The target is a nuclease domain-containing protein from Dyella, and the sequence shown may be just one domain of it.

Target: MKRSTPIARTAMKRSSRPKMTPARKAAAGEDCTLNVAGVCNYNAETVILAHFRWLGDCGGSMKPTDLQAAYGCSECNRWTDSPTPAERNATYESDRNFYALRAMVRTQLRMVAKGIIQVKGVAA

The site is a mostly helical face bordered by loops, offering aromatic, aliphatic and charged side chains. The binder is a 115-residue nanobody, and both chains are numbered sequentially, with no antibody numbering scheme.

Starting nanobody: QVQLQESGGGLVQPGGSLRLSCAASGSISSIRLLGWYRQPPGKQREWVATIFKSGVLVYADSVKGRFAISRDNAKNTVYLQMNDLKPEDTAVYYCNADSVFTESWGQGTQVTVSS

Backbone model:
């Protein structure tokens, strides 16, 4: 039996200042997009819209938007914010950047497919 | 698109060894991760091992010291050497190739460990 959804592809709409934007609400039940090898718990029940501060290098004090984010399980979210020393040393920076890029792309594609966001001039 | 073709599964006694192979073809230059997953009878698919394009290897705790993932770039093939096999290793084993936009899976190969 597969615990990942039988659904293959995804998408959604604009972020706002409320605590639970449509993008954040839509995280419930999604499969993790980070899927960090050796870290991911594969538990969709723990998935939230995780924001990447270390990718959003916007002058240090700016908060990431819902587009600088990914659907991540609790363990992968911890890894992005506070990896253990062993986890930090286990991969190259380029591998960690790959995980973040993959997760953002896949999350945004799911948001578009679901109608959460609309991007003019882009096929969904 | 990447096509993956698995081979090497079979029936083996506890303590035995098998080597799984996964040949990749198609648009393989974009692959950043290659790996193995398995689905035990009546259970969810679970991660086994990953080899990064960079050469980094990562293993699930349940297989560390017994399994070895490797790659032959000339043949575009990833291997899983499975040693000291146990009944709990019984599963369908799937090869996975992953990039930013796409993910590809093989059809699976059955590994059965029983006395």
């Amino acid at each position: 039996m597969k615990r990942s959804t039988p659904i293959a592809r995804t998408a959604m709409k604009r972020s706002s200042r409320p605590k639970m934007t449509p993008a954040r609400k839509a995280a419930a039940g999604e499969d993790c997009t980070l899927n960090v090898a050796g870290v991911c718990n594969y538990n969709a029940e723990t998935v939230i819209l995780a924001h990447f501060r270390w990718l959003g290098d916007c002058g240090g004090s700016m908060k990431p938007t819902d587009l600088q984010a990914a659907y991540g399980c609790s363990e992968c979210n911890r890894w992005t914010d506070s990896p253990t020393p062993a986890e930090r040393n286990a991969t190259y920076e380029s591998d960690r950047n790959f995980y973040a890029l993959r997760a953002m792309v896949r999350t945004q594609l799911r948001m578009v497919a679901k109608g959460i966001i609309q991007v003019k001039g882009v096929a969904a | 698109q990447v096509q993956l073709q698995e081979s090497g599964g079979g029936l083996v006694q506890p303590g035995g060894s098998l080597r799984l192979s996964c040949a990749a073809s198609g648009s393989i230059s974009s692959i950043r991760l290659l790996g193995w997953y398995r689905q035990p009878p009546g259970k969810q698919r679970e991660w086994v091992a990953t080899i990064f394009k960079s050469g980094v290897l990562v293993y699930a705790d349940s297989v560390k010291g017994r399994f070895a993932i490797s790659r032959d770039n000339a043949k575009n093939t990833v291997y899983l050497q499975m040693n000291d096999l146990k009944p709990e290793d019984t599963a369908v084993y799937y090869c996975n190739a992953d990039s930013v936009f796409t993910e590809s899976w093989g059809q699976g190969t059955q590994v059965t460990v029983s006395s």

Initially, the nanobody's CDR1 lies against target F98 and Y99, CDR2 covers target T91, Y92 and D95, and CDR3 runs along target R102, V105 and R106. Framework W47 rests on the target loop around A37.

All structures and binding effects here come from computation, so none should be taken as an experimental result. Each mutant is compared with the parent, meaning the best design so far.

## Mutant 1: S54P/F101N

S54P/F101N is predicted to diminish binding sharply. In CDR2, S54 lies against target Y92 and hydrogen bonds to target D95, whereas proline has no hydroxyl and keeps no lasting contact. In CDR3, N101 only grazes target V105, which the phenylalanine covered. New salt bridges from binder K53 and E103 apparently cannot compensate.

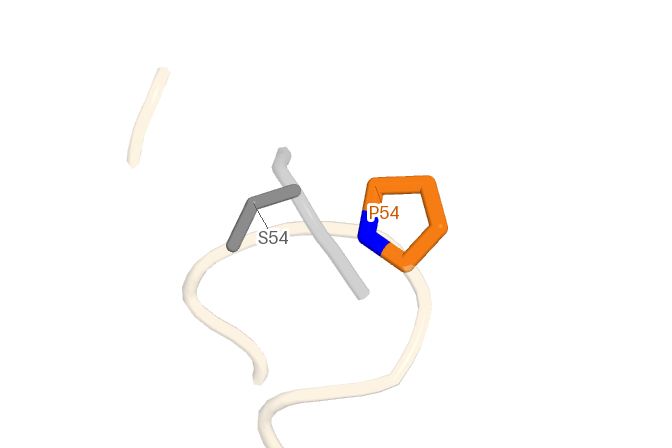
S54P with the old binder laid onto the new pose and no target residue close enough to draw; close-ups show old side chains in gray, new ones in orange and target residues in blue. Dashes in these pictures mark polar contacts in a single prediction; the text goes by what most predictions agree on, which may be fewer bonds.

## Mutant 2: R32F/L33Y/S54L

With R32F/L33Y/S54L, predicted affinity is far lower, and the binder cannot be placed reliably. The edits remove both the R32 salt bridge and the S54 hydrogen bond to target D95, possibly leaving that acid poorly partnered. They also put a larger ring where CDR1's L33 meets target F98 and Y99.

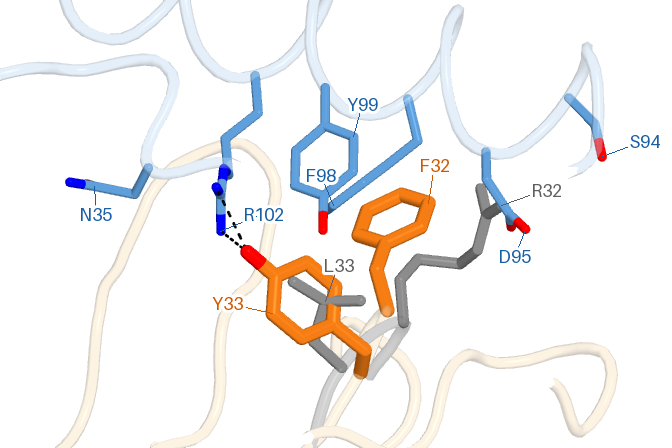
L33Y and R32F with target N35, S94, D95, F98, Y99 and R102.

## Mutant 3: R32L/L33D

R32L/L33D is predicted to be very harmful. Leucine cannot reproduce the R32 salt bridge to target D95, and a short aspartate offers little of L33's packing against the target's aromatic rings. These are only plausible causes, since no dependable pose emerges.

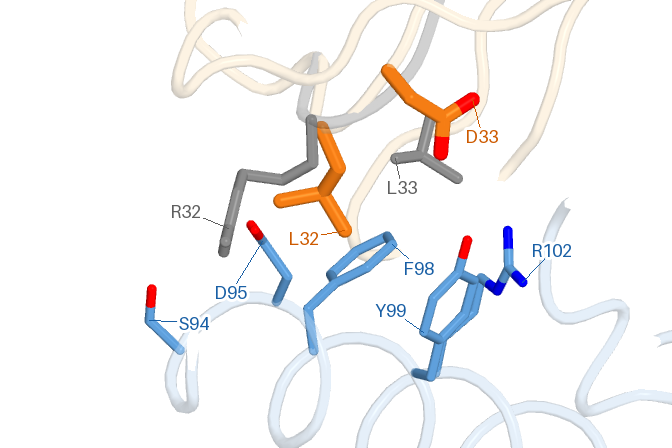
L33D and R32L, laid onto the parent's pose, with target D95, F98, Y99 and R102.

## Mutant 4: F52Q/V100F/E103S

Predicted affinity is much lower for F52Q/V100F/E103S, and the docking is uncertain. The CDR2 ring that spans target T91, D95 and Y99 is gone, and phenylalanine may crowd the space V100 fills among target F98, L101 and V105. Binder E103 had only a marginal contact to lose.

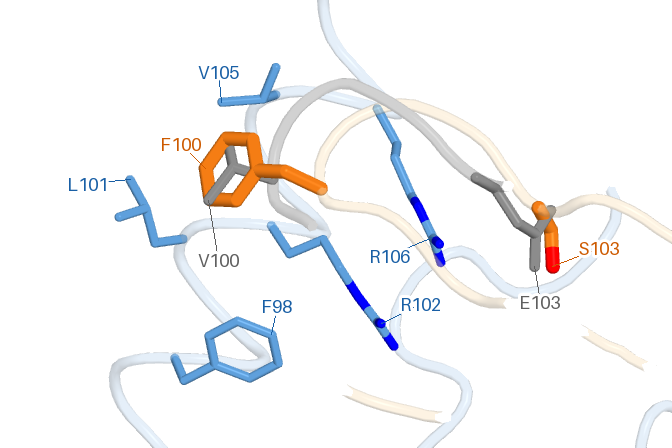
V100F and E103S with target F98, L101, R102, V105 and R106.

## Mutant 5: D98Y/T102I

The CDR3 pair D98Y/T102I is predicted to diminish binding severely, leaving no trustworthy pose. Binder D98 forms salt bridges with target R102 and R106, which a bulky, neutral tyrosine cannot replace. Binder T102 bonds to target R106 through its backbone, so any effect of isoleucine may be indirect.

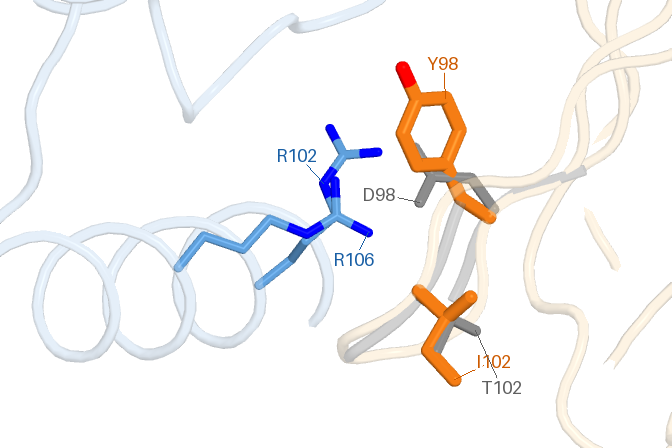
D98Y and T102I, laid onto the parent's pose, with target R102 and R106.

## Mutant 6: R32I/S99T/E103Y

R32I/S99T/E103Y is predicted to do substantial harm. The binder gives up its salt bridge to target D95 and adds a branched side chain at position 99, whose backbone bonds to target R106. With the pose unresolved, the cause stays open.

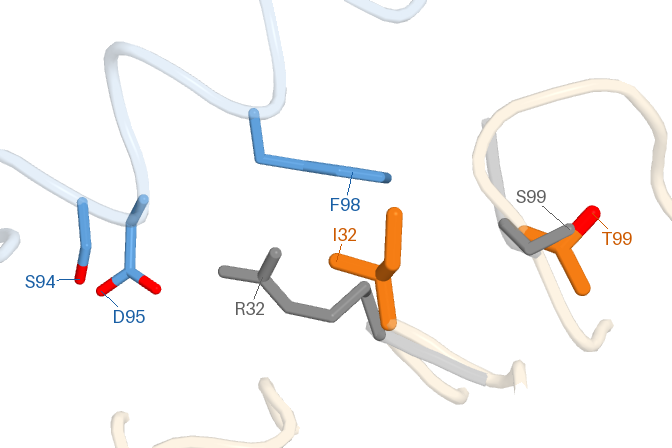
R32I and S99T, laid onto the parent's pose, with target S94, D95 and F98.

## Mutant 7: V56Y/V100L/F101Y

For V56Y/V100L/F101Y, predicted affinity is far lower. Each edit enlarges a packing residue: V56 against target T91 and Y92, and V100 and F101 against the helix carrying target V105. Crowding is a reasonable guess, but there is no reliable complex to check it against.

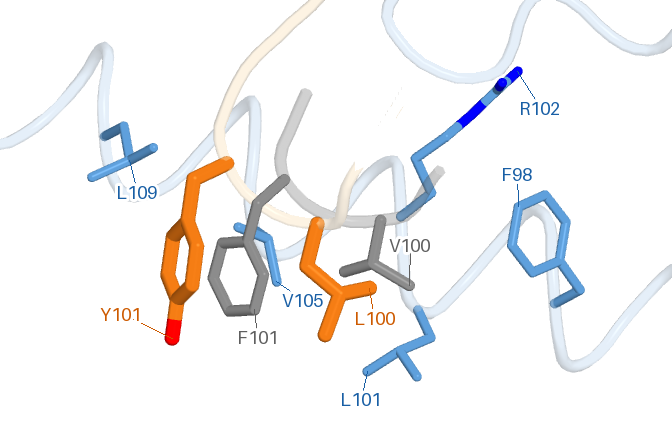
V100L and F101Y with target F98, L101, R102, V105 and L109.

## Mutant 8: R32F/F52Y/V100I

R32F/F52Y/V100I is predicted to boost binding and becomes the parent. F32 gives up the salt bridge but still rests on target F98. Y52 preserves the old ring's packing and adds a hydrogen bond to target Y99. I100 retains valine's hydrophobic partners, and its backbone now bonds to target R106 while that of binder T102 lets go.

The credit cannot be divided among the edits. Still, R32F also appeared in mutant 2, so losing that salt bridge need not be costly in itself.

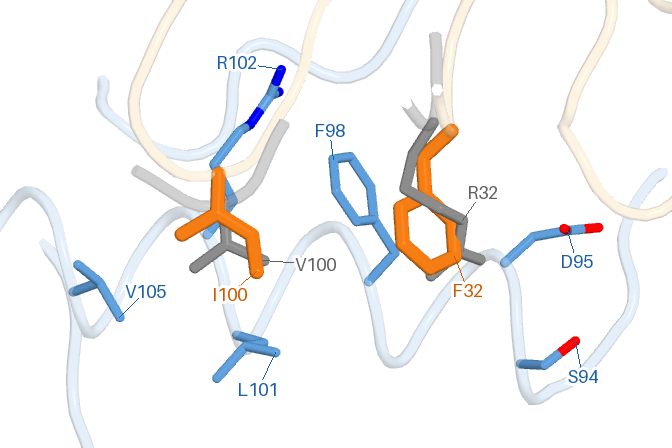
V100I and R32F with target S94, D95, F98, L101, R102 and V105.

## Mutant 9: Y52V/I100Y/T102Q

Y52V/I100Y/T102Q is predicted to be harmful. Valine seems too short to replace Y52, only brushing target D95 and Y99 and losing the hydrogen bond. Binder Y100 still meets target F98 and L101 but loses V105 and the backbone bond to R106. Binder Q102 makes no persistent contact, though threonine made little.

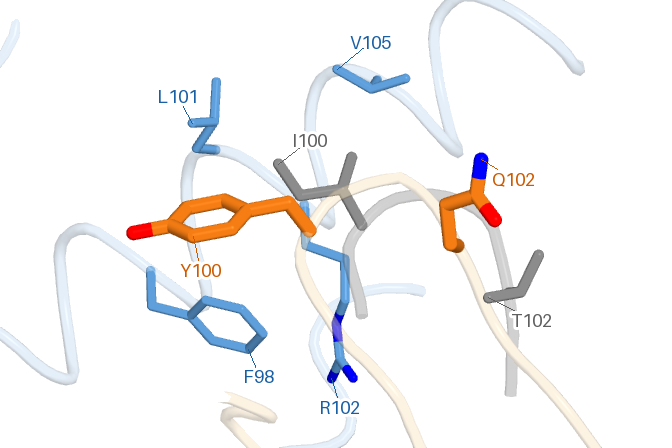
I100Y and T102Q with target F98, L101, R102 and V105.

## Mutant 10: Y52R/S54L/V58A

Predicted affinity is much lower with Y52R/S54L/V58A. R52 gains a salt bridge to target D95 and a hydrogen bond to target S94, but abandons target T91 and Y99. Neither L54 nor A58 holds a contact, and binder V56 slips off target Y92. The new charge pair seems a poor trade for so much CDR2 packing.

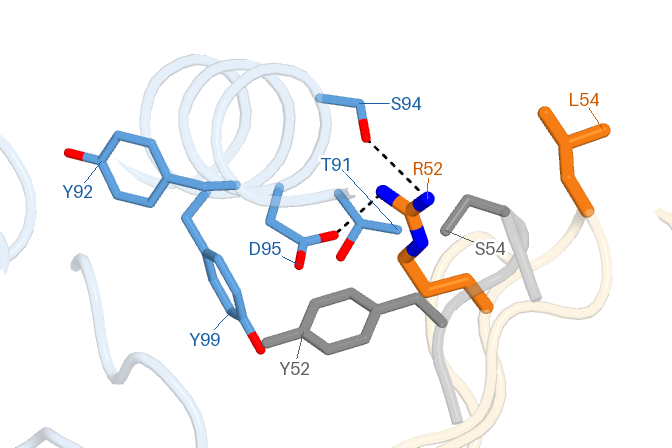
Y52R and S54L with target T91, Y92, S94, D95 and Y99.

## Mutant 11: F32I/V58F/T102E

F32I/V58F/T102E is predicted to diminish binding greatly, with no convincing placement of the binder. Isoleucine removes the ring lying on target F98, while phenylalanine adds bulk where V58 just reaches target A90. A glutamate near target R106 looks attractive on paper but does not rescue this combination.

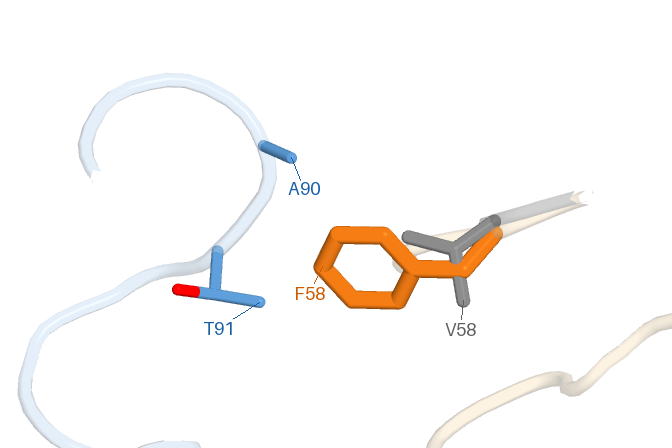
V58F, laid onto the parent's pose, with target A90 and T91.

## Mutant 12: Y52P/S54V

Y52P/S54V is predicted to be highly harmful. It removes the hydroxyls that bond to target Y99 and D95, along with the Y52 ring. Proline may also distort CDR2, although the pose is too uncertain to tell.

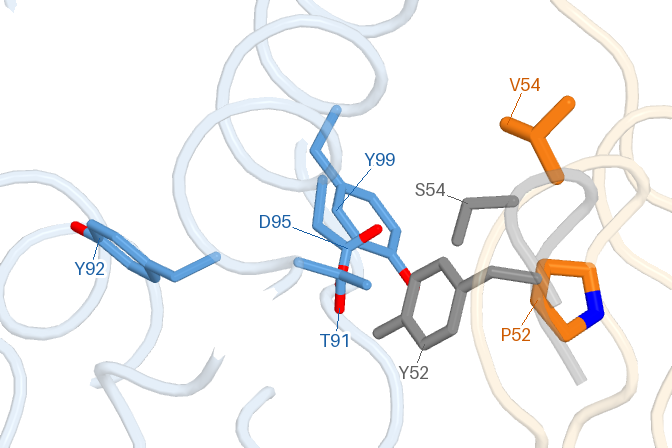
Y52P and S54V with target T91, Y92, D95 and Y99.

## Mutant 13: Y52Q/F101L

Y52Q/F101L leaves predicted affinity about the same, and the parent stays. Glutamine keeps the hydrogen bond to target Y99 and adds one to the backbone of target A90, which may offset the missing ring. Binder L101 only skims target V105, R106 and L109, so firm packing there appears dispensable.

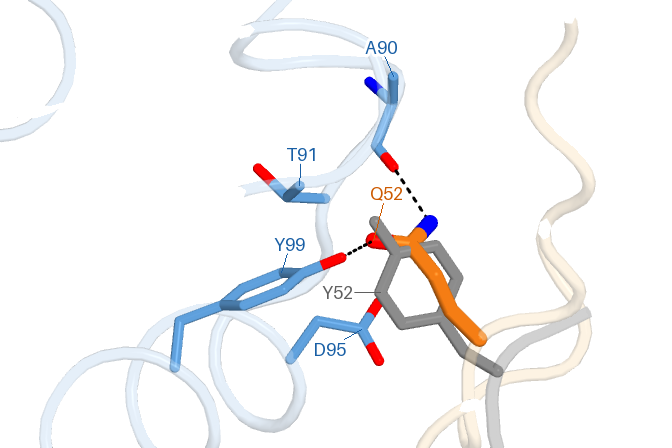
Y52Q with target A90, T91, D95 and Y99.

## Mutant 14: K53R/V56K/F101L

With K53R/V56K/F101L, predicted affinity is higher, and all three edits are carried forward. V56 rested on target Y92; the longer lysine keeps that contact, adds target A90 and hydrogen bonds to the backbone of target N89. Binder position 53 has no stable contact before or after, and L101 again sits loosely. The contacts point to V56K, but no mutant tests it alone.

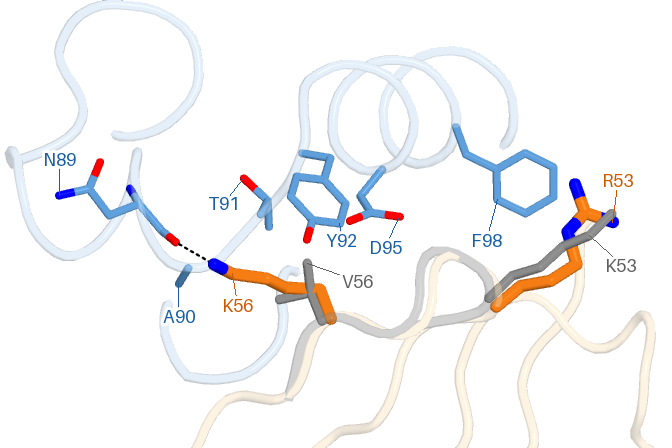
V56K and K53R with target N89, A90, T91, Y92, D95 and F98.

## Mutant 15: F32M/L33V/S54M

F32M/L33V/S54M is predicted to be harmless but brings no gain, so it is not kept. M32 still covers target F98, and V33 touches both that ring and target Y99. M54 loses the hydrogen bond to target D95 yet stays on target Y92, unlike P54 in mutant 1 or L54 in mutant 10. Preserved packing may explain the tolerance.

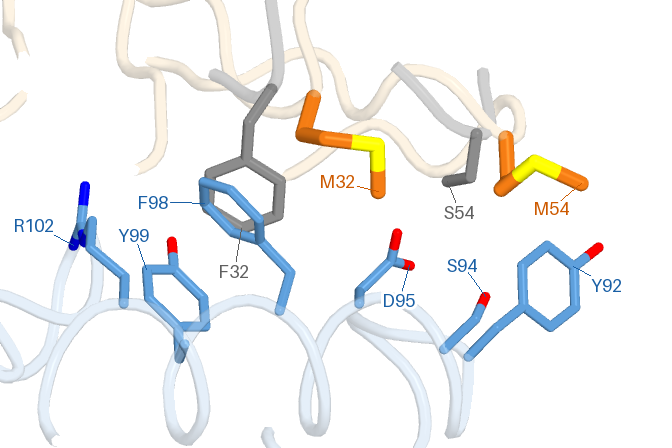
S54M and F32M with target Y92, S94, D95, F98, Y99 and R102.

## Mutant 16: Y52R/S54L/D98W

Y52R/S54L/D98W is predicted to diminish binding drastically and yields no credible pose. It repeats two CDR2 edits from mutant 10, and replaces the aspartate paired with target R102 and R106 with a bulky tryptophan. Both regions probably suffer.

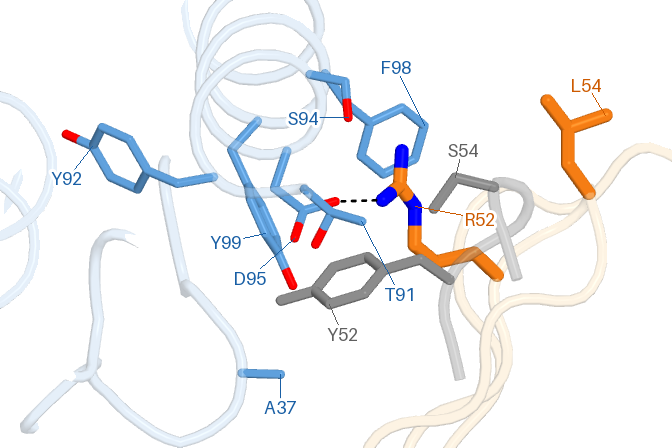
Y52R and S54L with target A37, T91, Y92, D95, F98 and Y99.

## Mutant 17: L33E/D98S

L33E/D98S is predicted to be helpful and becomes the parent. Where leucine only leaned on target Y99, E33 also hydrogen bonds to it and forms a salt bridge with target R102. S98 replaces aspartate's salt bridges with hydrogen bonds to the same target arginines, and binder F32 gains contact with target D95 and R102.

In effect, the acid moves from CDR3 to CDR1. Glutamate's extra reach may matter, given how aspartate fared in mutant 3, but the accompanying edits differ.

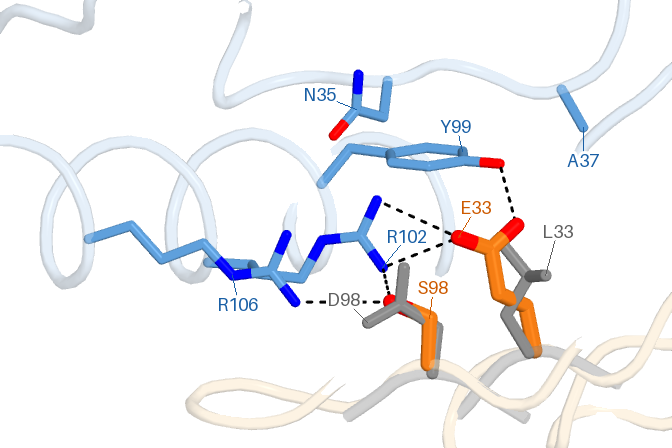
L33E and D98S with target N35, A37, Y99, R102 and R106.

## Mutant 18: L34V/S98D

L34V/S98D makes no appreciable difference to predicted affinity, and the parent is retained. Binder position 34 stays out of regular contact, while D98 restores the salt bridges to target R102 and R106. Serine and aspartate thus look interchangeable here, suggesting that L33E drove the previous gain, though L34V clouds the comparison.

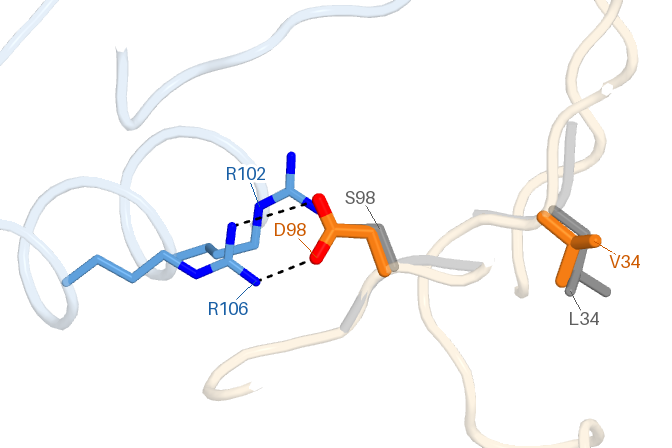
S98D and L34V with target R102 and R106.

## What this target wants

The best design is mutant 17, carrying R32F/L33E/F52Y/K53R/V56K/D98S/V100I/F101L. Its predicted affinity is far higher than the starting nanobody's, and its interface is modelled with confidence.

Final nanobody: QVQLQESGGGLVQPGGSLRLSCAASGSISSIFELGWYRQPPGKQREWVATIYRSGKLVYADSVKGRFAISRDNAKNTVYLQMNDLKPEDTAVYYCNASSILTESWGQGTQVTVSS

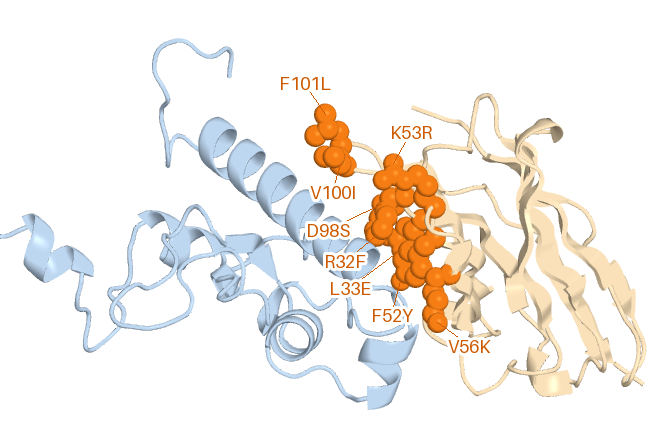
The whole final complex, with the target in pale blue, the binder in pale orange and side chains that differ from the start as orange spheres.

The predictions favor hydrophobic cover for target F98, supplied by phenylalanine or methionine at binder position 32 and a compact, branched isoleucine at 100. Beside that patch, they favor glutamate at binder 33 to engage target Y99 and R102, and a small polar or acidic residue at binder 98 for target R102 and R106. The CDR3 backbone also holds target R106.

In CDR2, the preference is for tyrosine or glutamine at 52 to hydrogen bond with target Y99, serine or methionine at 54 to stay against target Y92, and lysine at 56 to reach the backbone of target N89. Binder W47 and V58 complete the edge, on target A37 and A90 respectively.

The predictions disfavor combinations that put aromatics at binder 98 or 100, proline in CDR2, or valine or arginine at 52, and those that lose contact with target Y92. Since every mutant carries several edits, these preferences are inferences about individual positions.